Biochemist: The target is an SRPBCC family protein from Agrococcus.

Target sequence: MGDTIPALTMTEDAMLQVDETLDIAAPPEAVFAAWDDAAGLAAFLTGVRSVHAETLERMRWRVDIAGIDPVFYAVLLERLPGERLLWTSVDAITHHGLVDLAPLPCGGTRMTVRLAWTPRPLRPDEPVGIDLDELTVRCDLQRLKRRIESAHARDAQAAAPAAA

Starting minibinder: MKRMTNKELFEKVIEYKLEYYKSSGIKIPDSKKKEIKEAIESLIREFEEDGSDDPNEVLDAVFKIDKIFKRDQ

Modelled complex:
Amino acid sequence: MGDTIPALTMTEDAMLQVDETLDIAAPPEAVFAAWDDAAGLAAFLTGVRSVHAETLERMRWRVDIAGIDPVFYAVLLERLPGERLLWTSVDAITHHGLVDLAPLPCGGTRMTVRLAWTPRPLRPDEPVGIDLDELTVRCDLQRLKRRIESAHARDAQAAAPAAA
Amino acid sequence: MKRMTNKELFEKVIEYKLEYYKSSGIKIPDSKKKEIKEAIESLIREFEEDGSDDPNEVLDAVFKIDKIFKRDQ
């Protein structure tokens, strides 16, 4: 009974990442708004309790993965409305994000998301379990897509003479 | 409103990371500070020569900076 993860994969170079492209049936400004809503990010990102924008560029993330509630800080490196968000953590936790948006001919958006993180201890004597696998993140992004599309469909229906 | 240059981005990342280490009481050896400075200058030079606006390349550069700060093995 020894299903062990190989110890060789626990070097400092171990990094998990997701690079996903999703086509979303909503315009780029609606997609951007979902990411730019710091409070709303916790609704779809697994293991995130809250994201609080302390300044225009500094964010405090509270995470709850594996029953630990650590806080880390990130800085927003780029914020191009309707086009791009780029951020990086600046403390012991490694977490980087890129959201790149391109309009599609039919009014939709091609969203490319690149998230990268490494499992690093926050403190020398407390290994922090930021064991977030790529499949979970991919599922989170699908959930985000559906939330955006549902919200956009409701807004479009409200703006048109509705039968329903 | 005003987009930062890649140089400004990398300098800000480094400033925040140095501030974190200082506030945490973690000392960075002078040789490592020199390595960080040299790596940053090299990255800035590469971006100025290439004229790249590719955010994936910027993110990769930020990751390299992070690895230098955390590398001690």

Structural biologist: All the structures, and every gain, loss or tie, are computed estimates rather than measurements.

Biochemist: What do V58E and D66E do to the binder?

Structural biologist: The mutant underperforms the starting design in silico. V58 only grazes target L86, whereas E58 forms a salt bridge with target R84 but sits near target E78, where repulsion may offset the gain. Further along helix 3, E66 keeps the hydrogen bond to target T94 but loses the packing against H96.

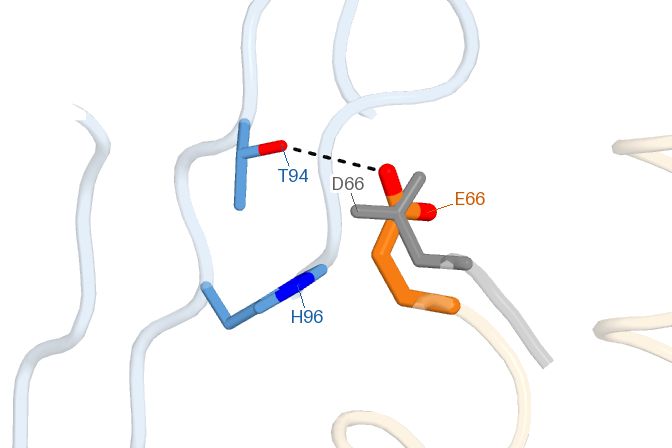
D66E is shown with target T94 and H96, the old side chain in gray, the new in orange and target residues in blue. The close-ups each come from a single predicted structure, whose polar contacts are dashed; the text follows the consensus of the predictions, so the two can differ.

Biochemist: And R3N with D60E?

Structural biologist: The calculation disfavors them, and finds no reliable binding arrangement. In the parent sequence, loop residue R3 pairs with target E78, and D60 in helix 3 with target R114. Removing one charge or moving the other outward may disrupt these salt bridges.

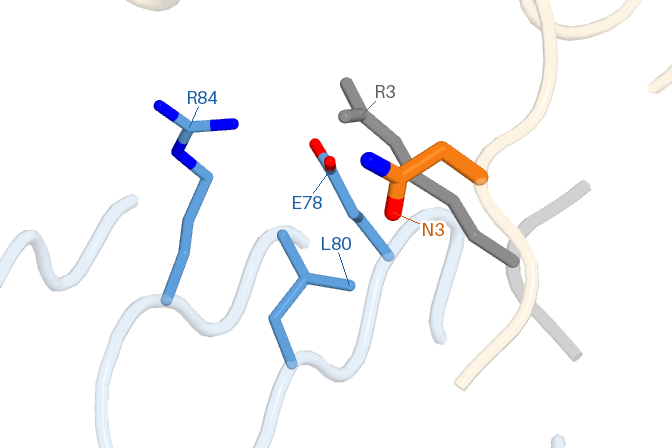
R3N is shown near target E78, L80 and R84.

Biochemist: How about Y20H and I36L?

Structural biologist: This mutant outperforms in silico and becomes the parent sequence. Y20, in helix 1, rests against target D91 and A92. The smaller histidine hydrogen-bonds to target R58 and D91 and packs against Y73, V90 and D91. Its ring can both donate and accept hydrogen bonds, which may suit this partly charged patch. Position 36, in helix 2, makes no lasting target contact either way, though it could contribute through the fold.

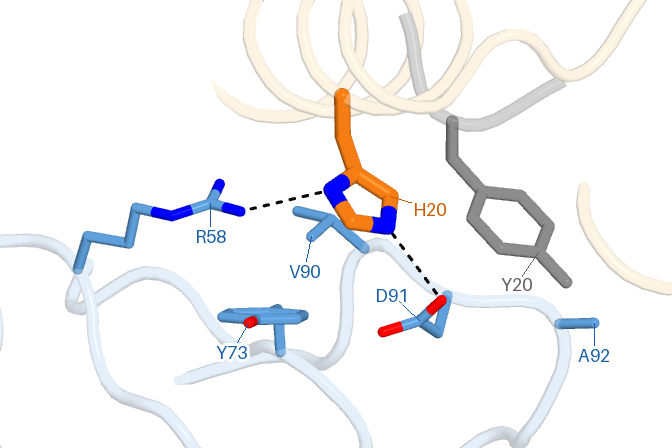
Y20H is shown among target R58, Y73, V90, D91 and A92.

Biochemist: What happens with R3L and D66G?

Structural biologist: They are strongly disfavored by the calculation. R3 now pairs with target E83, while leucine finds no steady partner. Glycine gives up the hydrogen bond to target T94 and may also loosen helix 3. Binder M4 loses its backbone hydrogen bond to target E78 as well.

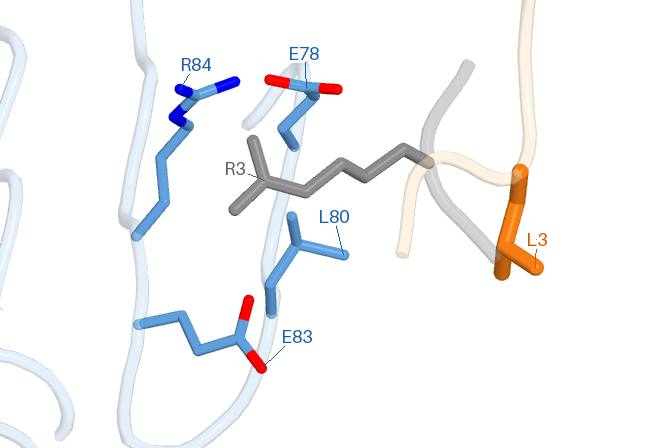
R3L is shown with target E78, L80, E83 and R84.

Biochemist: And R3Q and D66R, at the same positions?

Structural biologist: That pair underperforms badly in silico, with no dependable placement on the target. Glutamine cannot reproduce the salt bridge to target E83, and arginine puts a long, positive side chain where a short acid meets target T94. Either could be responsible.

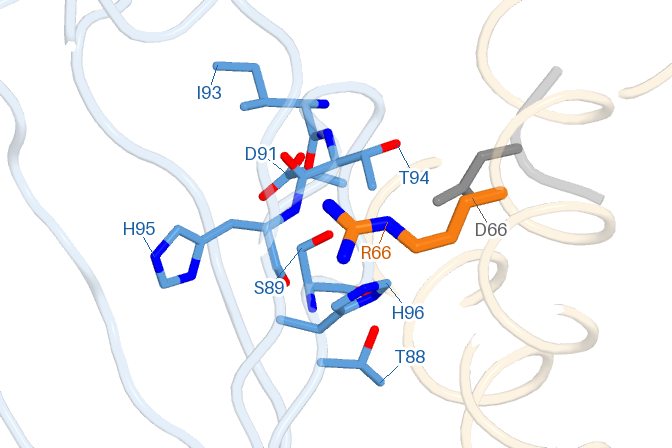
D66R is laid onto the parent's pose, near target T88, D91, T94 and H96.

Biochemist: What about R3V, K17I and D66T?

Structural biologist: The calculation heavily disfavors them, and the pose is uncertain. The parent's R3 pairs with target E83, its D66 bonds to target T94, and its K17 lies against target V90 while bonding to the S89 backbone. Three uncharged, beta-branched replacements may serve those polar contacts poorly.

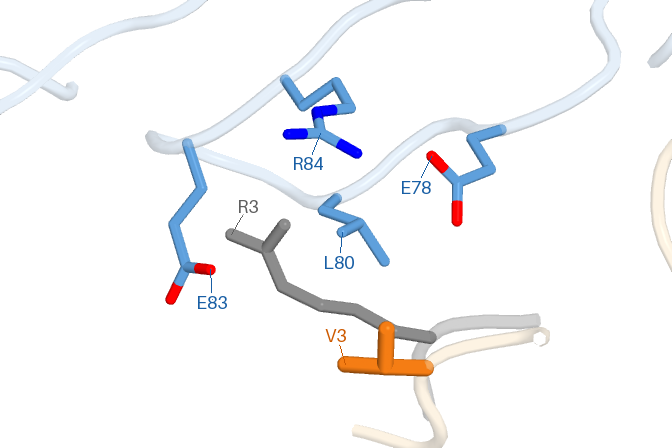
R3V is shown beside target E78, L80, E83 and R84.

Biochemist: How do M4I, K12R and N56G fare?

Structural biologist: They underperform in silico. I4 lacks methionine's backbone hydrogen bond to target E78. R12, in helix 1, still bonds to the backbone of target L77, but loses the packing there and the salt bridge to E57, despite keeping its charge. G56 gives up asparagine's hydrogen bond and packing with target R114.

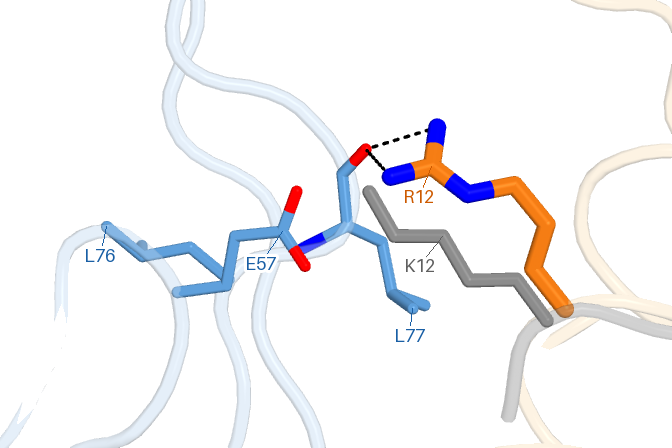
K12R is shown with target E57, L76 and L77.

Biochemist: And L9Y, V13I and V62Q?

Structural biologist: This mutant is sharply disfavored by the calculation and has no trustworthy pose. In the parent, L9 and V13 hold helix 1 against target strand residues including L77, L86 and T88, while V62 skims target T88. Extra bulk or polarity may fit poorly on this largely nonpolar surface.

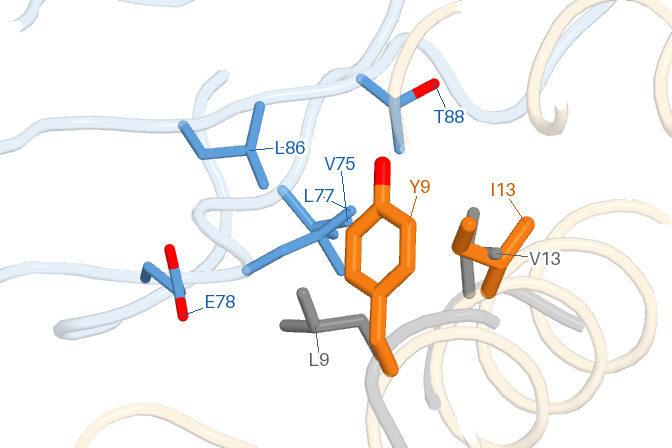
L9Y and V13I are shown with target V75, L77, E78, L86 and T88.

Biochemist: What do Y16L and P55K do?

Structural biologist: The calculation favors them, and both are carried forward. L16 keeps tyrosine's packing against target V75 but drops its hydrogen bond to E57. Early in helix 3, K55 retains proline's contacts with target R84 and L98 and adds L86. Lysine's long hydrocarbon stem may cover these leucines well enough to offset its charge lying near R84, although neither mutation is tested alone.

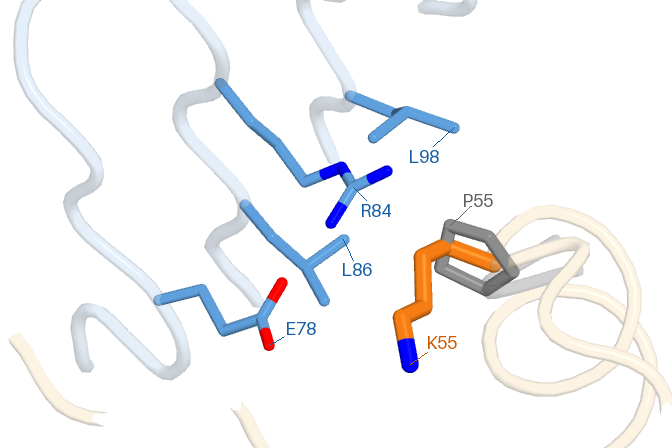
P55K is shown among target E78, R84, L86 and L98.

Biochemist: What about L9A with F63Y?

Structural biologist: The mutant outperforms the parent sequence in silico and replaces it. A9 gives up most of leucine's packing against target L77 and E78, and Y63 rests on target M15 as phenylalanine does. Those contacts don't explain the gain. Elsewhere, binder D53 and K55 gain salt bridges to target R84 and E78, respectively, so the binder may settle a little differently.

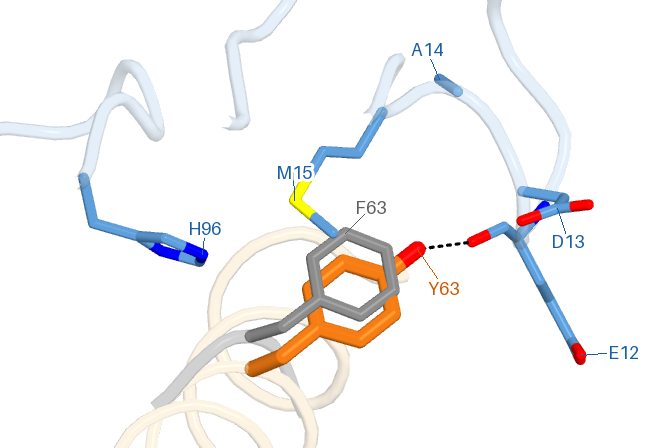
F63Y is shown near target E12, D13, A14, M15 and H96.

Biochemist: And L59F with Y63F?

Structural biologist: In silico, they underperform by a wide margin. L59 nestles against target L86, H96 and R114, and the bulkier phenylalanine loses R114. F63 touches target D13 and T94 as well as M15, but binder D53 loses its salt bridge. A ring at 59 may shift helix 3, though the reversion at 63 could also matter.

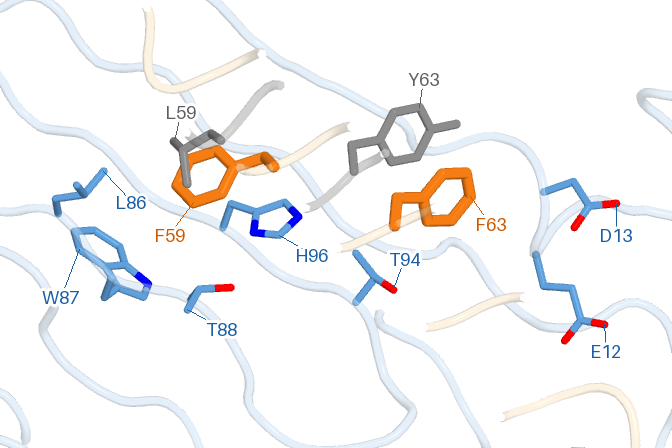
L59F and Y63F are shown with target D13, L86, T94 and H96.

Biochemist: What if H20Y and K55P restore two starting residues?

Structural biologist: The calculation disfavors that. Y20 lies against target D91 and A92 instead of V90 and D91. Proline preserves the packing at 55 but cannot form lysine's salt bridge to target E78, and binder D53 loses its bridge to target R84. That suggests the charge pairs are useful.

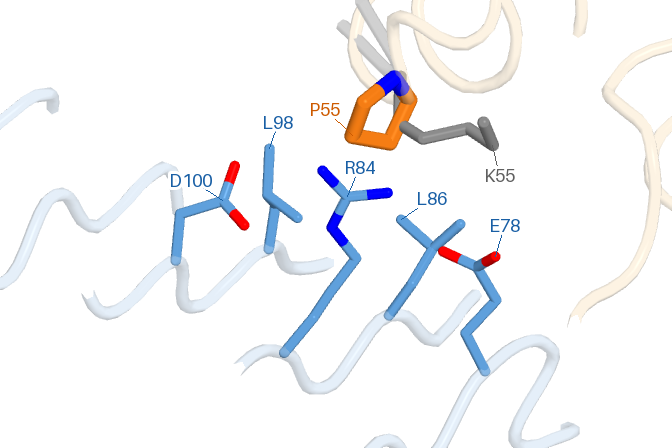
K55P is shown with target E78, R84, L86 and L98.

Biochemist: How do K2Y and V62I compare?

Structural biologist: They come out about even in silico, so the parent sequence stays. K2 only brushes the target, whereas Y2 packs against target E57, L76 and R79 and makes a backbone hydrogen bond with R79. I62, like valine, hardly reaches target T88. The added contacts bring no clear predicted benefit.

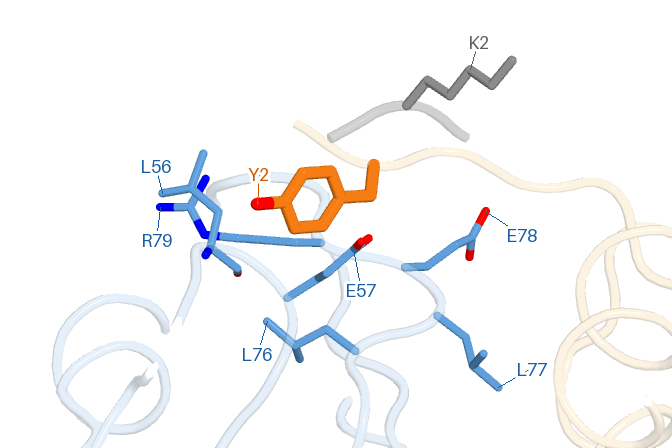
K2Y is shown beside target E57, L76, E78 and R79.

Biochemist: And H20I with D66R?

Structural biologist: These are strongly disfavored by the calculation, leaving no credible pose. Isoleucine removes the polar ring lying on target V90 and D91. D66 only grazes target T94 in this parent, but arginine may be too long or unsuitably charged there. Both mutants containing D66R fare very poorly, though each carries another mutation.

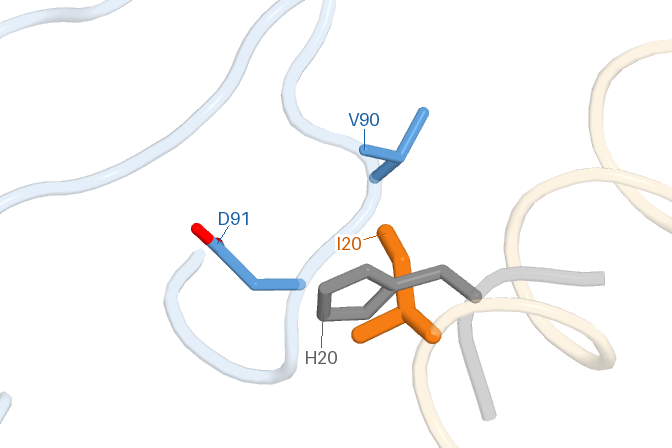
H20I is laid onto the parent's pose, beside target V90 and D91.

Biochemist: What comes of K55P, K67E and Q73R?

Structural biologist: The mutant greatly underperforms in silico. Proline again forfeits the salt bridge to target E78, and binder R3, M4 and K12 each lose a packing contact. Neither K67 nor Q73 has a steady target partner; E67 just brushes target A14, and R73 remains free. The contacts don't fully explain the size of the drop.

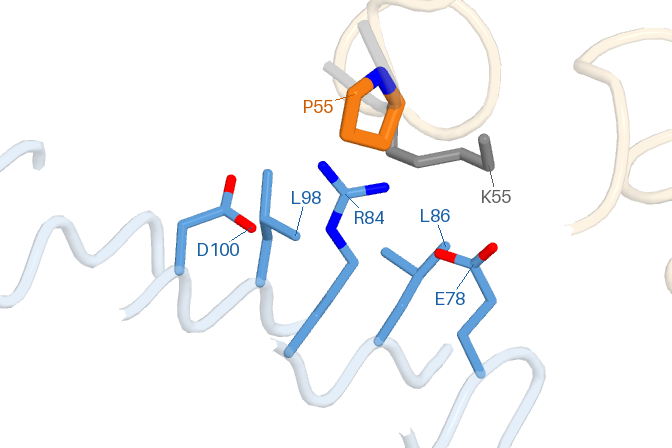
K55P is shown near target E78, R84, L86, L98 and D100.

Biochemist: How about K12R, K17L and L59Y?

Structural biologist: The calculation disfavors them heavily and cannot place the binder with confidence. In the parent, K12 lies on target L77, K17 engages target S89 and V90, and L59 fits against target L86, H96 and R114. Tyrosine may crowd that site, but either lysine mutation could share the blame.

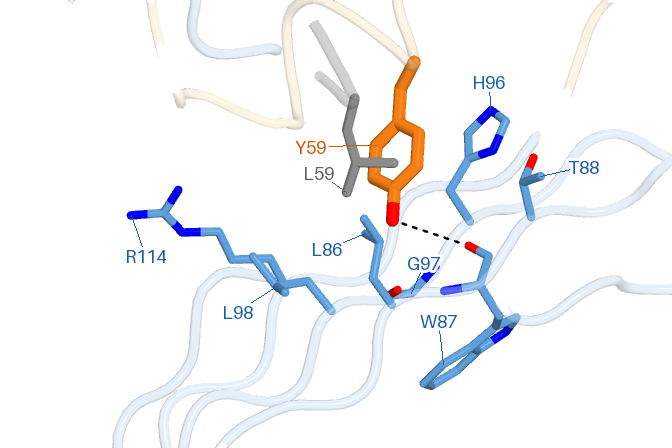
L59Y is shown among target L86, H96, L98 and R114.

Biochemist: And M4L, I28L and V62I?

Structural biologist: Together they outperform in silico, giving a new parent sequence. L4 keeps methionine's backbone hydrogen bond and packing with target E78, loop position 28 still has no steady target contact, and position 62 still skims target T88. Binder L59 gains target L98, while binder K17 loses target V90. Subtle repacking is plausible, but the contacts offer no clear cause.

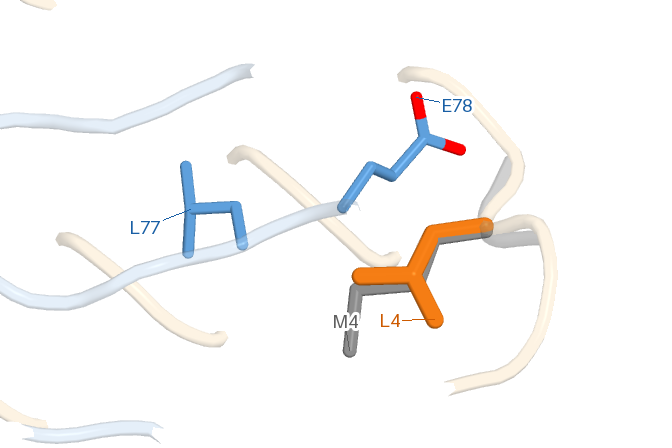
M4L is shown with target L77 and E78.

Biochemist: What do K55D and L59Y do?

Structural biologist: They underperform severely in silico. D55 gains a salt bridge to target R84, but loses lysine's bridge to E78 and its packing against R84 and L86. Y59 keeps target L86 and H96 while losing L98 and R114. Matching the charge of R84 apparently cannot make up for these losses.

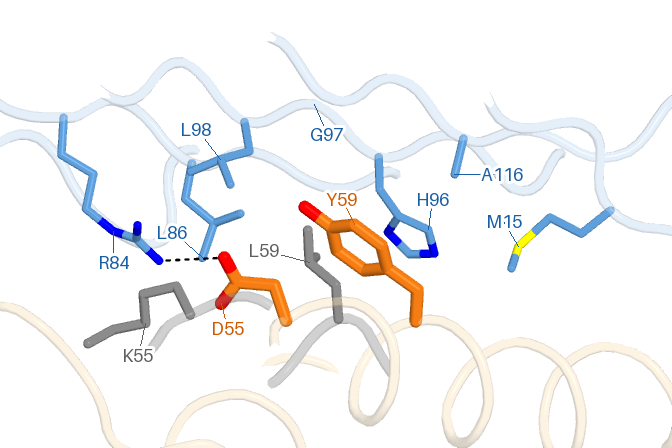
K55D and L59Y are shown with target R84, L86, H96 and L98.

Biochemist: And L59E with K67R?

Structural biologist: This pair is strongly disfavored by the calculation. E59 hydrogen-bonds to target H96 and touches M15, but abandons L86, L98 and R114, probably because a carboxylate suits the leucine-lined site poorly. At binder position 67, arginine trades lysine's packing against target E12 for a salt bridge to D13.

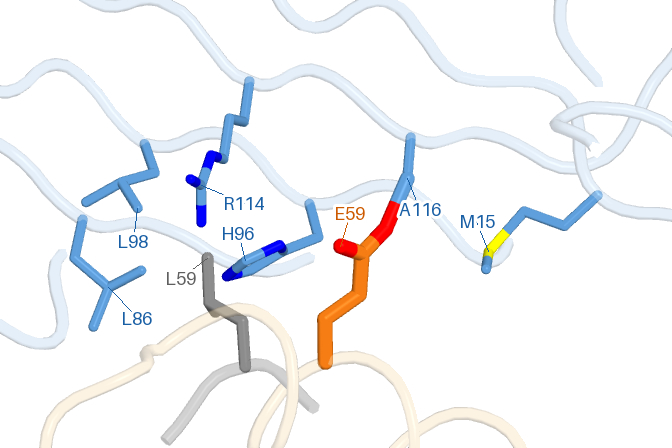
L59E is shown among target M15, L86, H96, L98 and R114.

Biochemist: Which design is best overall?

Structural biologist: The one carrying M4L, L9A, Y16L, Y20H, I28L, I36L, P55K, V62I and F63Y. It far outperforms the starting design in silico, and its interface is confidently predicted.

Final sequence: MKRLTNKEAFEKVIELKLEHYKSSGIKLPDSKKKELKEAIESLIREFEEDGSDDKNEVLDAIYKIDKIFKRDQ

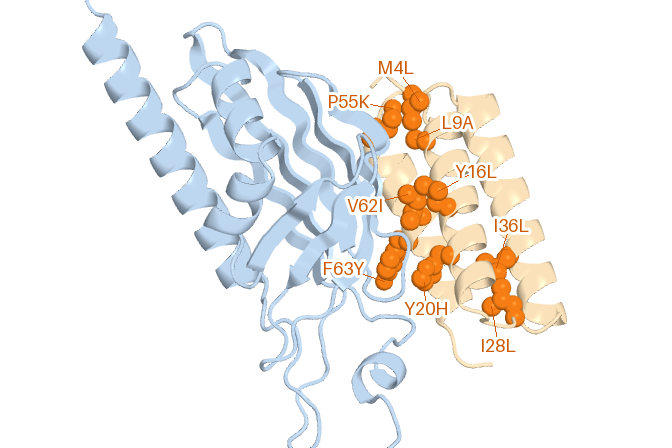
The final complex is shown with the target in pale blue, the binder in pale orange and side chains that differ from the start as orange spheres.

Biochemist: So what does this target want from a binder?

Structural biologist: The predictions favor nonpolar cover for its exposed strands, bordered by polar partners, although the grouped mutations make each preference an inference. In helix 3, they favor leucine at 59 against target L86, H96 and L98, an aromatic ring at 63 on target M15, and lysine at 55, which both packs and pairs with target E78. Binder D53 pairs with target R84, while binder N56 and D60 hold target R114.

In helix 1, they favor modest aliphatic side chains at 13 and 16 over target L77 and V75, lysines at 12 and 17, and histidine at 20 beside target V90 and D91. Alanine suffices at 9, and the preceding loop does best with arginine at 3 for target E83.

They disfavor mutants that remove R3, replace D66 or K55, put a ring or an acid at 59, or add bulk at 9 and 13. A new salt bridge is not expected to pay off when it comes at the cost of existing packing.